Reviewing substitutions in a nanobody against a PaaI family thioesterase

The target is a PaaI family thioesterase from Thermoplasmata archaeon, possibly one domain of the full protein.

Target sequence: MTRPPAAPRPVAYRSPRDLARANRLGGFHQTVGFLIDAEQSGEGYCTVAGTVDQRHLNINGVVHGGVYATILDTAMGGAVVTTLGEGETTATTSLYVEFLRGAREDAVLRARGDVLRRGRHLAFAEGNLYDAEGHRLSQAHGTWYIWSAEEPPSSRRGAPTPASRRSGARSSRRS

Starting nanobody, with residues numbered sequentially along the chain: EVQLVESGGGVVQPGGSLRLSCVASRITGKLEMMAWYRQTPGNQRDWLATIFSGGDTAYADSVKGRFTVSRDNAKNTVYLQMNSLRPEDTALYYCRDIEYNYWGQGTLVTVSS

A model of the two together, with the target as the first chain:
Amino acid sequence: MTRPPAAPRPVAYRSPRDLARANRLGGFHQTVGFLIDAEQSGEGYCTVAGTVDQRHLNINGVVHGGVYATILDTAMGGAVVTTLGEGETTATTSLYVEFLRGAREDAVLRARGDVLRRGRHLAFAEGNLYDAEGHRLSQAHGTWYIWSAEEPPSSRRGAPTPASRRSGARSSRRS
Amino acid sequence: EVQLVESGGGVVQPGGSLRLSCVASRITGKLEMMAWYRQTPGNQRDWLATIFSGGDTAYADSVKGRFTVSRDNAKNTVYLQMNSLRPEDTALYYCRDIEYNYWGQGTLVTVSS
Repeated sequence: MTRPPAAPRPVAYRSPRDLARANRLGGFHQTVGFLIDAEQSGEGYCTVAGTVDQRHLNINGVVHGGVYATILDTAMGGAVVTTLGEGETTATTSLYVEFLRGAREDAVLRARGDVLRRGRHLAFAEGNLYDAEGHRLSQAHGTWYIWSAEEPPSSRRGAPTPASRRSGARSSRRS
Repeated sequence: EVQLVESGGGVVQPGGSLRLSCVASRITGKLEMMAWYRQTPGNQRDWLATIFSGGDTAYADSVKGRFTVSRDNAKNTVYLQMNSLRPEDTALYYCRDIEYNYWGQGTLVTVSS
């Protein structure tokens, strides 16, 4: 954990437009106000940045841990998005977050998510969140499921869970 | 491994100016968060300024208005322009790649009459 990950290897990266679309279309991203920096993102990695304001504080005036988790989920999930092929989509399936240091109003925060491994249906990613002074505020690891949105519903194998049994669905790239 | 080399330190009178440079080589990433610190003997390194690859900056209160950080991405170089120098600015100045936690060797600035 003391060394940063190696630079991501080139993978199929669709475009910065795919990441910028998440900023525009993600209501929760807009509500929280920590957005993907598409110019500072690329194949296998994604950067999220923003400034703490009143929305992010708990009743004691410190940044709520859920804000850190949101920033890290966005950066790590964005990194996974850069590895998607045509027609593929993804969702977070696990996120483990260490909360190392607090932050105050007006702090400028920056997170980087990196894909550690991309398999056919599962991606592993890590994330790190820093303040402008270089303190690591939080770190995370997690998993993402990947599936093809183009698969017909009749090819879904039934999960025993309620209707819309697509949770945990496997990605099937048409390759 | 990234290698950071600072330069531009020297002796200057109070009120004077210096420009420090930090040249990065053997780069494995984009140098996304580059920062300047300084250290006096017996003390921890103090953060001064950070510049992000997109150009945004942040400054410690002690140097706001006097110091300016900038970067030239084509040269993989980060600069610290120090104006209105004071005797308390005397220190070893370090460049750091925050994300990878790499440090340069430091360059000495001495402000004395």

The structures, and every effect on binding described here, come from a structure prediction model; treat them as reasonable guesses, not measurements.

The first mutant carries G29R + F52W. Gly29, in CDR1, has no steady contact with the target, while Phe52, in CDR2, packs against target Val108 and Arg110. The pair is expected to be a stronger binder than the starting sequence, so both substitutions are carried forward. In the model, Arg29 forms a salt bridge with target Asp114, although it also sits near the like-charged Arg112. Trp52 keeps the contacts of Phe52 and adds target Ala132, probably because its aromatic surface is larger. The two changes came together, so their shares of the gain cannot be separated.

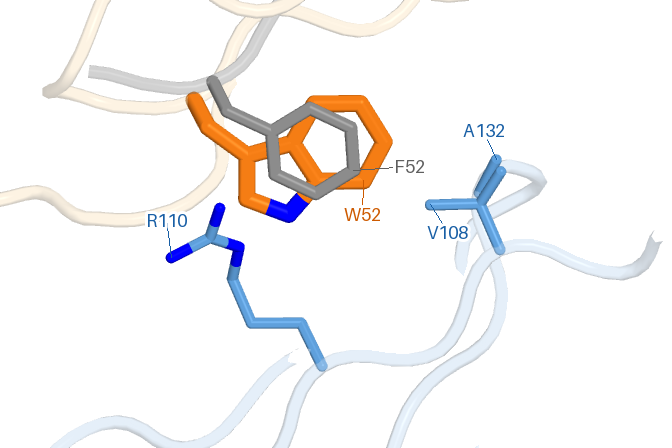
F52W beside target Val108, Arg110 and Ala132, with the old side chain in gray, the new one in orange and the target's residues in blue. Here and below, any dashes link polar atoms that lie close in one sampled model; the description keeps to bonds found in a majority of the models.

The next mutant is R96K. Arg96, in CDR3, uses its side chain to hydrogen-bond to the backbone of target Gly134. The mutant ranks lower, and the parent sequence stays as it was. Lys96 has no steady contact, and nearby packing by the binder's Met33 and Ile98 thins out too. Lysine keeps the positive charge, so charge alone is probably not what this position supplies.

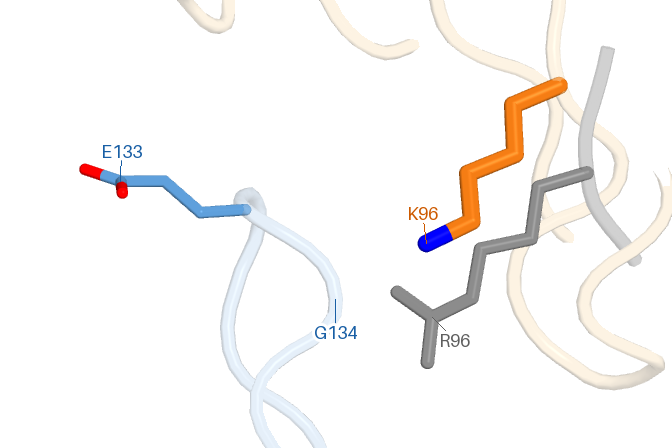
R96K near target Glu133 and Gly134.

W52L replaces the tryptophan just introduced, which lies against target Val108, Arg110 and Ala132. This mutant is predicted to bind far more weakly and is dropped. The model finds no dependable placement for it, so there are no new contacts to interpret. Leucine is still hydrophobic but smaller and not aromatic, which may leave this patch poorly covered.

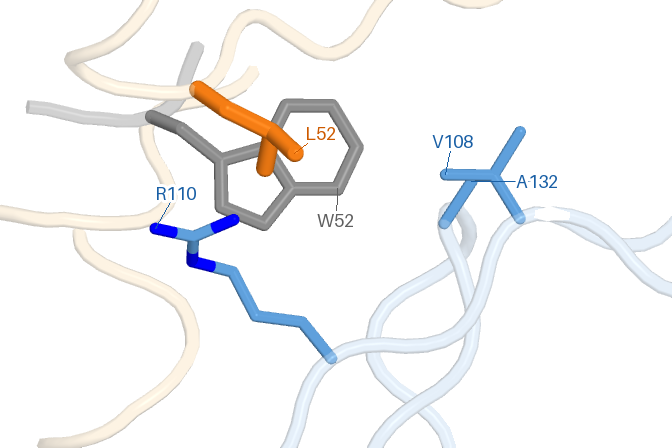
W52L at target Val108, Arg110 and Ala132.

E99Q alters CDR3, where the backbone of Glu99 hydrogen-bonds to target Tyr130. The mutant ranks lower than its parent, which is retained. Gln99 only grazes target Arg112 and Tyr130, the backbone bond is gone, and Met33 no longer packs on target Arg110. Glutamine is close to glutamate in size but uncharged, so losing the negative charge near Arg112 may contribute.

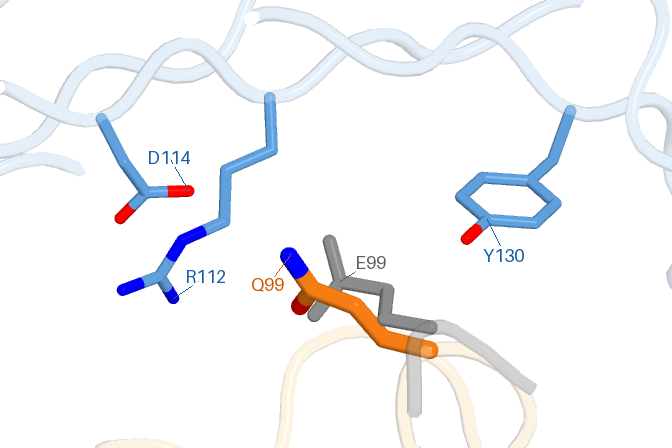
E99Q with target Arg112, Asp114 and Tyr130.

In I98Y, the residue replaced is a CDR3 isoleucine that packs against target Tyr130 and Gly134. The substitution is expected to give a much weaker binder, and it is not kept. The complex is no longer placed with confidence. Tyrosine is bulkier and carries a polar hydroxyl, and either feature could be unwelcome here.

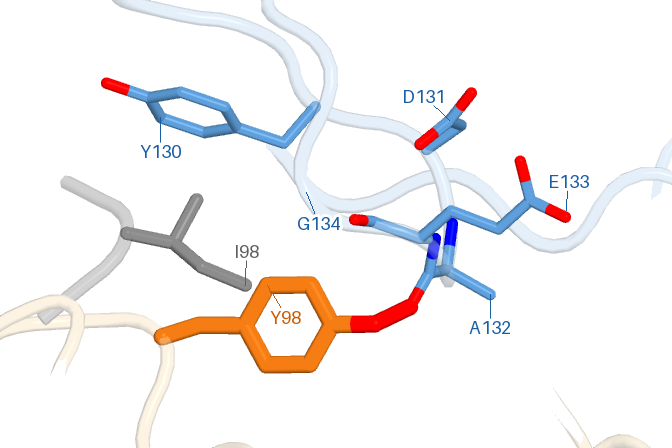
I98Y and the surrounding target residues Tyr130, Asp131, Ala132, Glu133 and Gly134.

A58T is at the edge of CDR2, where Ala58 makes only slight contact with target Ala132. Despite that modest role, the mutant ranks far lower, and Ala58 stays. No trustworthy pose emerges. Threonine is larger and more polar, but the contacts do not explain so large a drop.

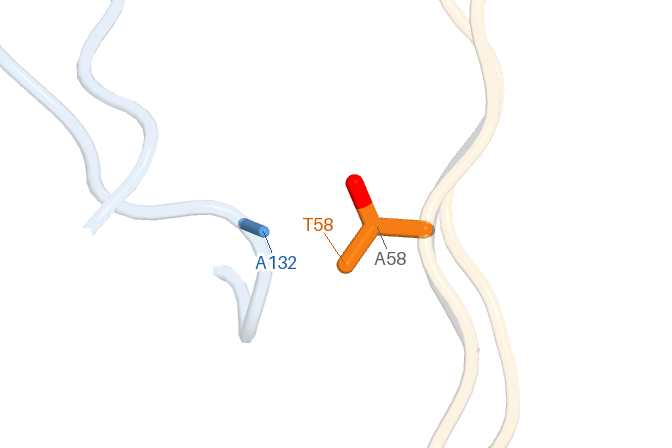
A58T, laid onto the earlier design's pose, beside target Ala132.

K30P removes a CDR1 lysine whose side chain hydrogen-bonds to target Gln40. Predicted binding is essentially unchanged, and the parent sequence is retained. Pro30 makes no steady contact, as expected of a side chain that cannot hydrogen-bond. That bond therefore seems to matter little in this parent.

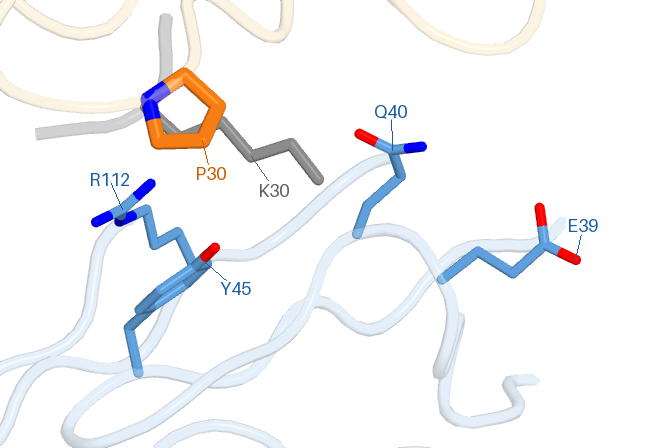
K30P near target Glu39, Gln40, Tyr45 and Arg112.

W52Q returns to the CDR2 tryptophan and its contacts with target Val108, Arg110 and Ala132. The mutant is predicted to bind far more weakly, and Trp52 remains. Again the model offers no reliable arrangement. Glutamine is polar and lacks an aromatic ring, so it is probably a poor substitute on this partly hydrophobic surface.

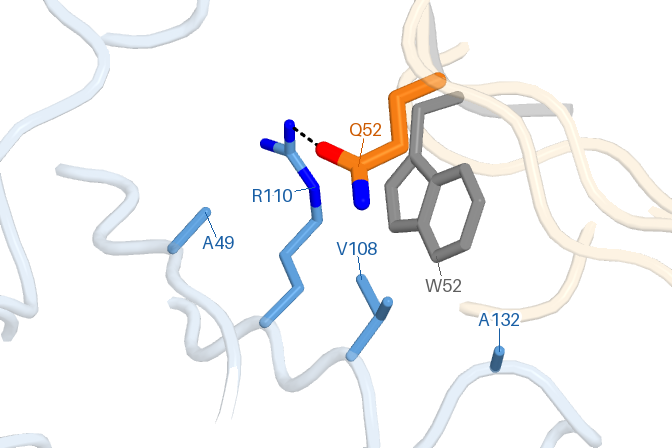
W52Q with target Ala49, Val108, Arg110 and Ala132.

M33I changes a CDR1 methionine that packs on target Arg110 and Tyr130. It ranks far lower than the parent sequence and is set aside. The model has no confident placement for the complex. Both residues are hydrophobic, so greasiness alone does not seem to be enough; methionine's longer, unbranched side chain may suit the site better.

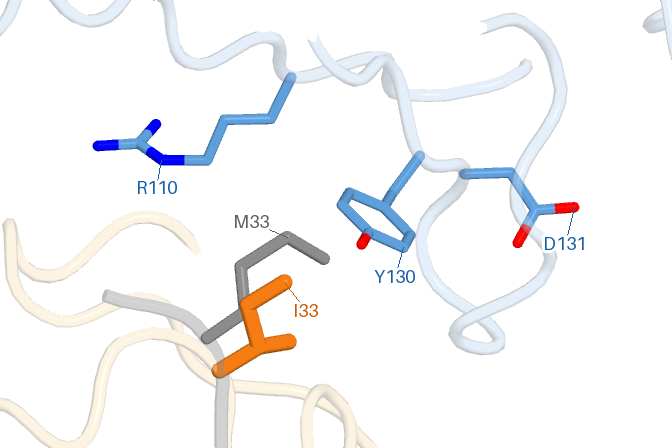
M33I facing target Arg110, Tyr130 and Asp131.

I98Q tests a polar residue where Ile98 packs on target Tyr130 and Gly134. It is expected to be a much weaker binder, so isoleucine stays. The pose is not dependable here either. Replacing a hydrophobic side chain with a polar one probably costs favorable packing.

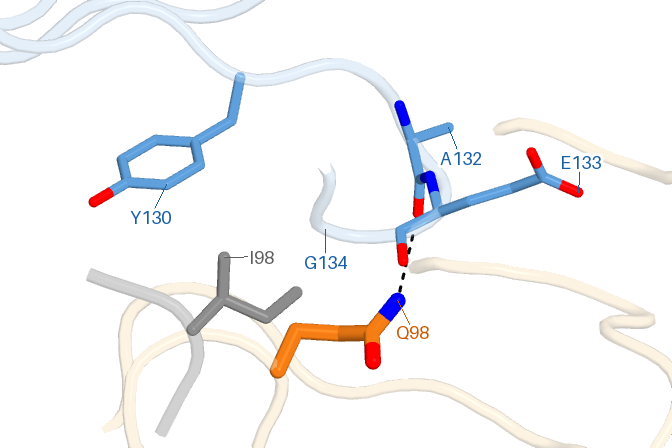
I98Q near target Tyr130, Ala132, Glu133 and Gly134.

K30A + I98F changes two loops at once: Lys30 hydrogen-bonds to target Gln40, and Ile98 packs on target Tyr130 and Gly134. The double mutant ranks far lower, and neither substitution is carried forward. With no confident pose for either new residue, the contacts cannot divide the blame. K30P was nearly neutral, which makes the larger, aromatic Phe98 the likelier problem, but K30A was not tested alone.

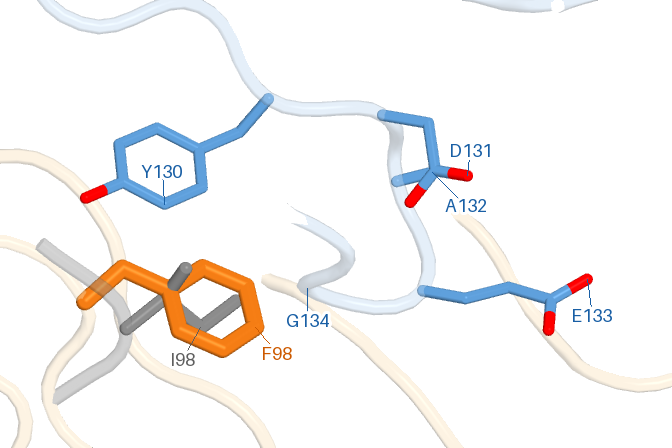
I98F, laid onto the earlier design's pose, among target Tyr130, Asp131, Ala132, Glu133 and Gly134.

E32D shortens an acidic side chain in CDR1. In the parent, Glu32 packs on target Arg110 and forms a salt bridge with it. The mutant is predicted to bind far more tightly, and Asp32 joins the parent sequence. It keeps the salt bridge and the packing on Arg110 while adding contact with target Gln40. The negative charge is preserved, so the smaller size may simply fit better, though these modest contact changes do not fully account for the large gain.

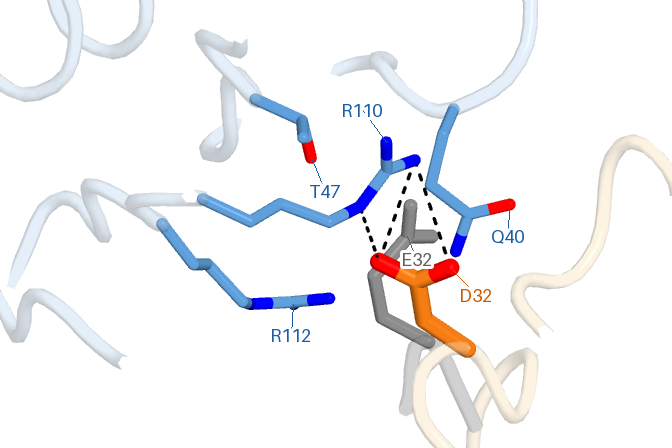
E32D with target Gln40, Thr47, Arg110 and Arg112.

T28I + W52L pairs a CDR1 residue that has no steady target contact with the CDR2 tryptophan on target Val108, Arg110 and Ala132. The pair ranks far below the new parent, and both substitutions are dropped. Ile28 still makes no steady contact, while Leu52 reaches only Arg110. Ser53 gains packing on target Gln40, but Arg96 loses its bond to the Gly134 backbone and Glu99 its packing on Arg112. The smaller, non-aromatic Leu52 is a plausible cause, though this mutant alone cannot prove it.

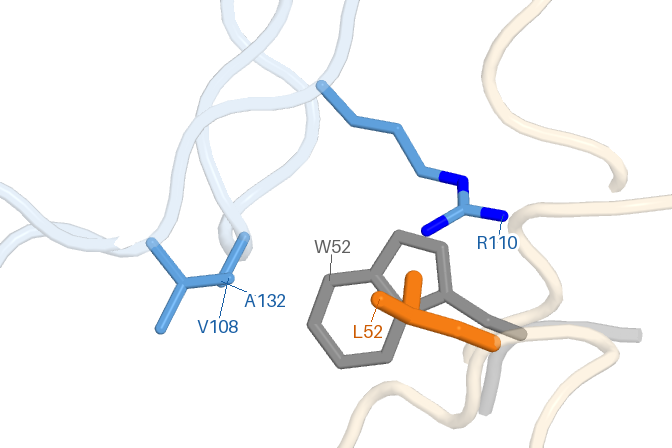
W52L, from the double mutant, beside target Val108, Arg110 and Ala132.

R96Q revisits the CDR3 arginine whose side chain bonds to the Gly134 backbone. It is expected to be a far weaker binder, and Arg96 is kept. Gln96 finds no steady contact, and Glu99 loses both its packing on target Arg112 and its backbone bond to target Tyr130. Ser53's new packing on Gln40 does not make up for this. Glutamine is polar but shorter and uncharged, so polarity by itself appears insufficient.

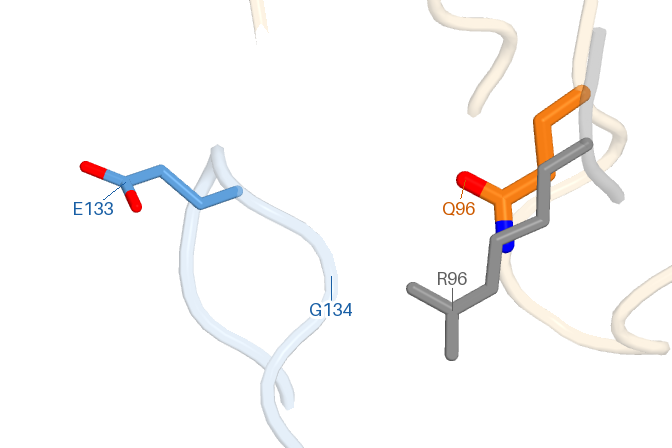
R96Q near target Glu133 and Gly134.

W52L is now tried alone in the parent containing Asp32, where Trp52 still covers target Val108, Arg110 and Ala132. The mutant ranks far lower and is rejected. Leu52 keeps only the Arg110 contact, although Ser53 gains packing on Gln40. The single substitution is thus enough for a large predicted loss without T28I, consistent with a need for a broad aromatic side chain.

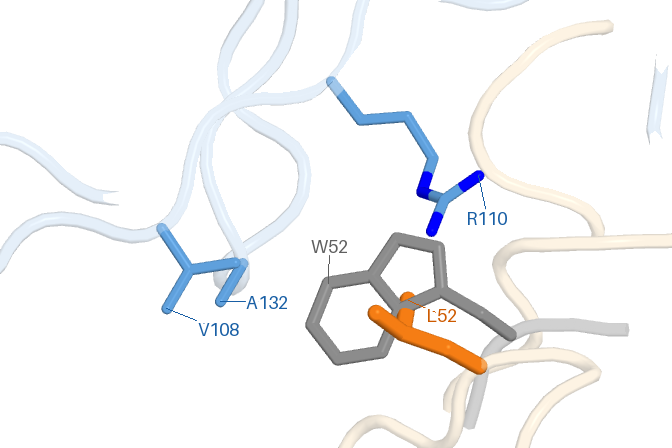
W52L as a single substitution, with target Val108, Arg110 and Ala132.

T50L + S53Y alters two CDR2 residues: the side chain of Thr50 hydrogen-bonds to the backbone of target Ala132, and Ser53 hydrogen-bonds to target Gln40. This mutant is predicted to bind far more weakly, so both originals stay. Neither new residue has a confident pose. Leucine's side chain cannot hydrogen-bond, which may hurt, but the effect of S53Y cannot be separated from it.

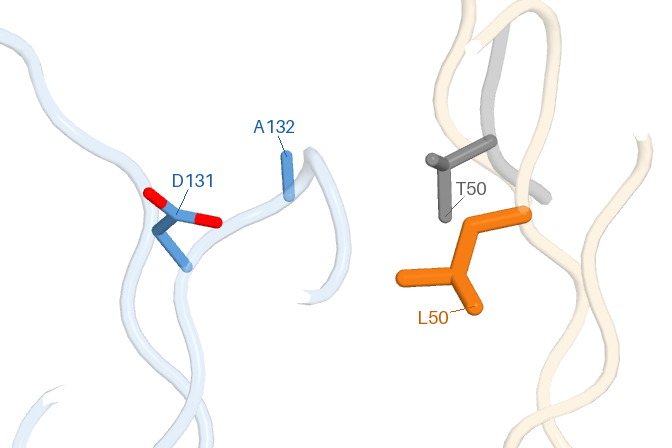
T50L with target Asp131 and Ala132.

T50F + R96S removes two side chains that bond to the target's backbone, Thr50 at Ala132 and Arg96 at Gly134. The double mutant ranks far lower and is not adopted. The model gives no reliable placement for Phe50 or Ser96. Phenylalanine cannot replace threonine's hydrogen bond, and serine is much smaller than arginine; either could contribute.

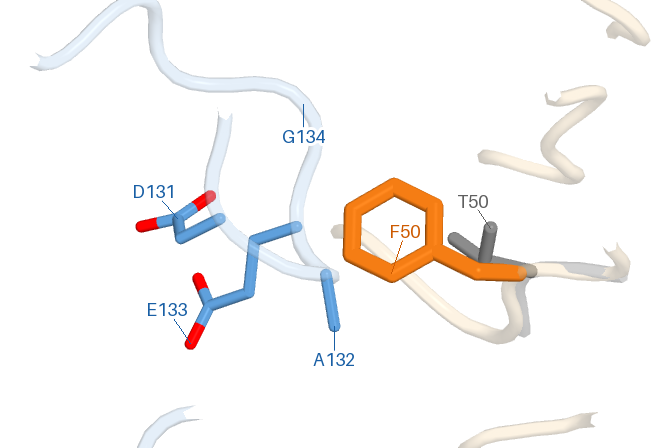
T50F, laid onto the earlier design's pose, near target Asp131, Ala132, Glu133 and Gly134.

E99L returns to CDR3, where Glu99 now packs on target Arg112 and Tyr130 and its backbone hydrogen-bonds to Tyr130. The mutant is expected to be a far stronger binder, and Leu99 enters the parent sequence. It packs on target Arg110 and Arg112, while Arg29 and the backbone of Lys30 gain contacts with target Tyr45. Some contacts are lost, including Met33's packing on Tyr130, and Asp32 now lies near the like-charged Asp37. Leucine's hydrophobic bulk may pack better here, but the contacts only partly explain the size of the gain.

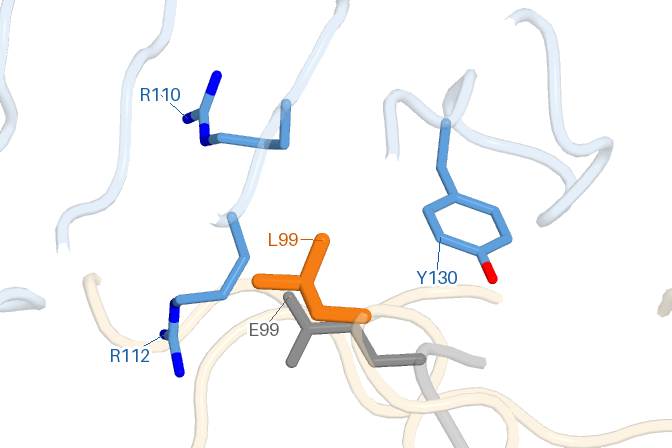
E99L at target Arg110, Arg112 and Tyr130.

The best design overall therefore combines G29R, F52W, E32D and E99L, and is predicted to bind far more tightly than the starting nanobody.

Final nanobody: EVQLVESGGGVVQPGGSLRLSCVASRITRKLDMMAWYRQTPGNQRDWLATIWSGGDTAYADSVKGRFTVSRDNAKNTVYLQMNSLRPEDTALYYCRDILYNYWGQGTLVTVSS

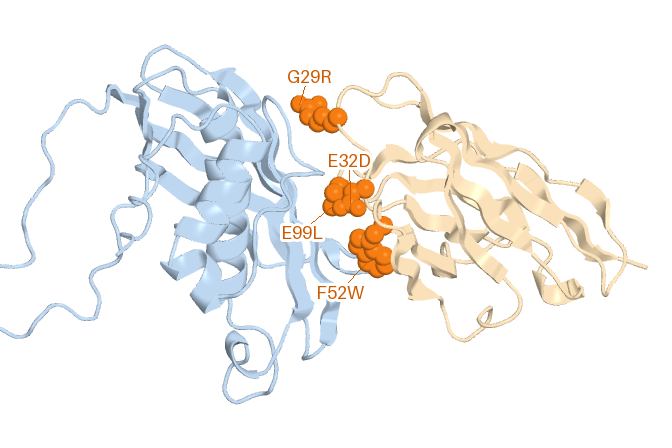
The whole final complex, with the target in pale blue, the binder in pale orange and the side chains that differ from the start as orange spheres.

For this target, the predictions favor a broad aromatic residue at 52, over Val108, Arg110 and Ala132: tryptophan does well, while leucine and glutamine do badly. At 98, they favor isoleucine against Tyr130 and Gly134 over glutamine or tyrosine, and probably over phenylalanine. Methionine at 33 outranks isoleucine.

Charge also matters. Aspartate at 32 is preferred to glutamate for pairing with Arg110, and arginine at 29 can pair with Asp114, though its benefit was seen only alongside F52W. Arginine at 96 is preferred to lysine and glutamine for reaching the Gly134 backbone. Position 99 is less simple: leucine outranks glutamate, but glutamine ranked lower in an earlier parent, so merely removing the charge is not a safe rule.

Thr50 is best kept for its bond to the Ala132 backbone, though its replacements were tested only in pairs. Avoid enlarging Ala58, even though it makes little contact. Lys30 looks more tolerant, since proline was nearly neutral before Asp32 and Leu99 were added.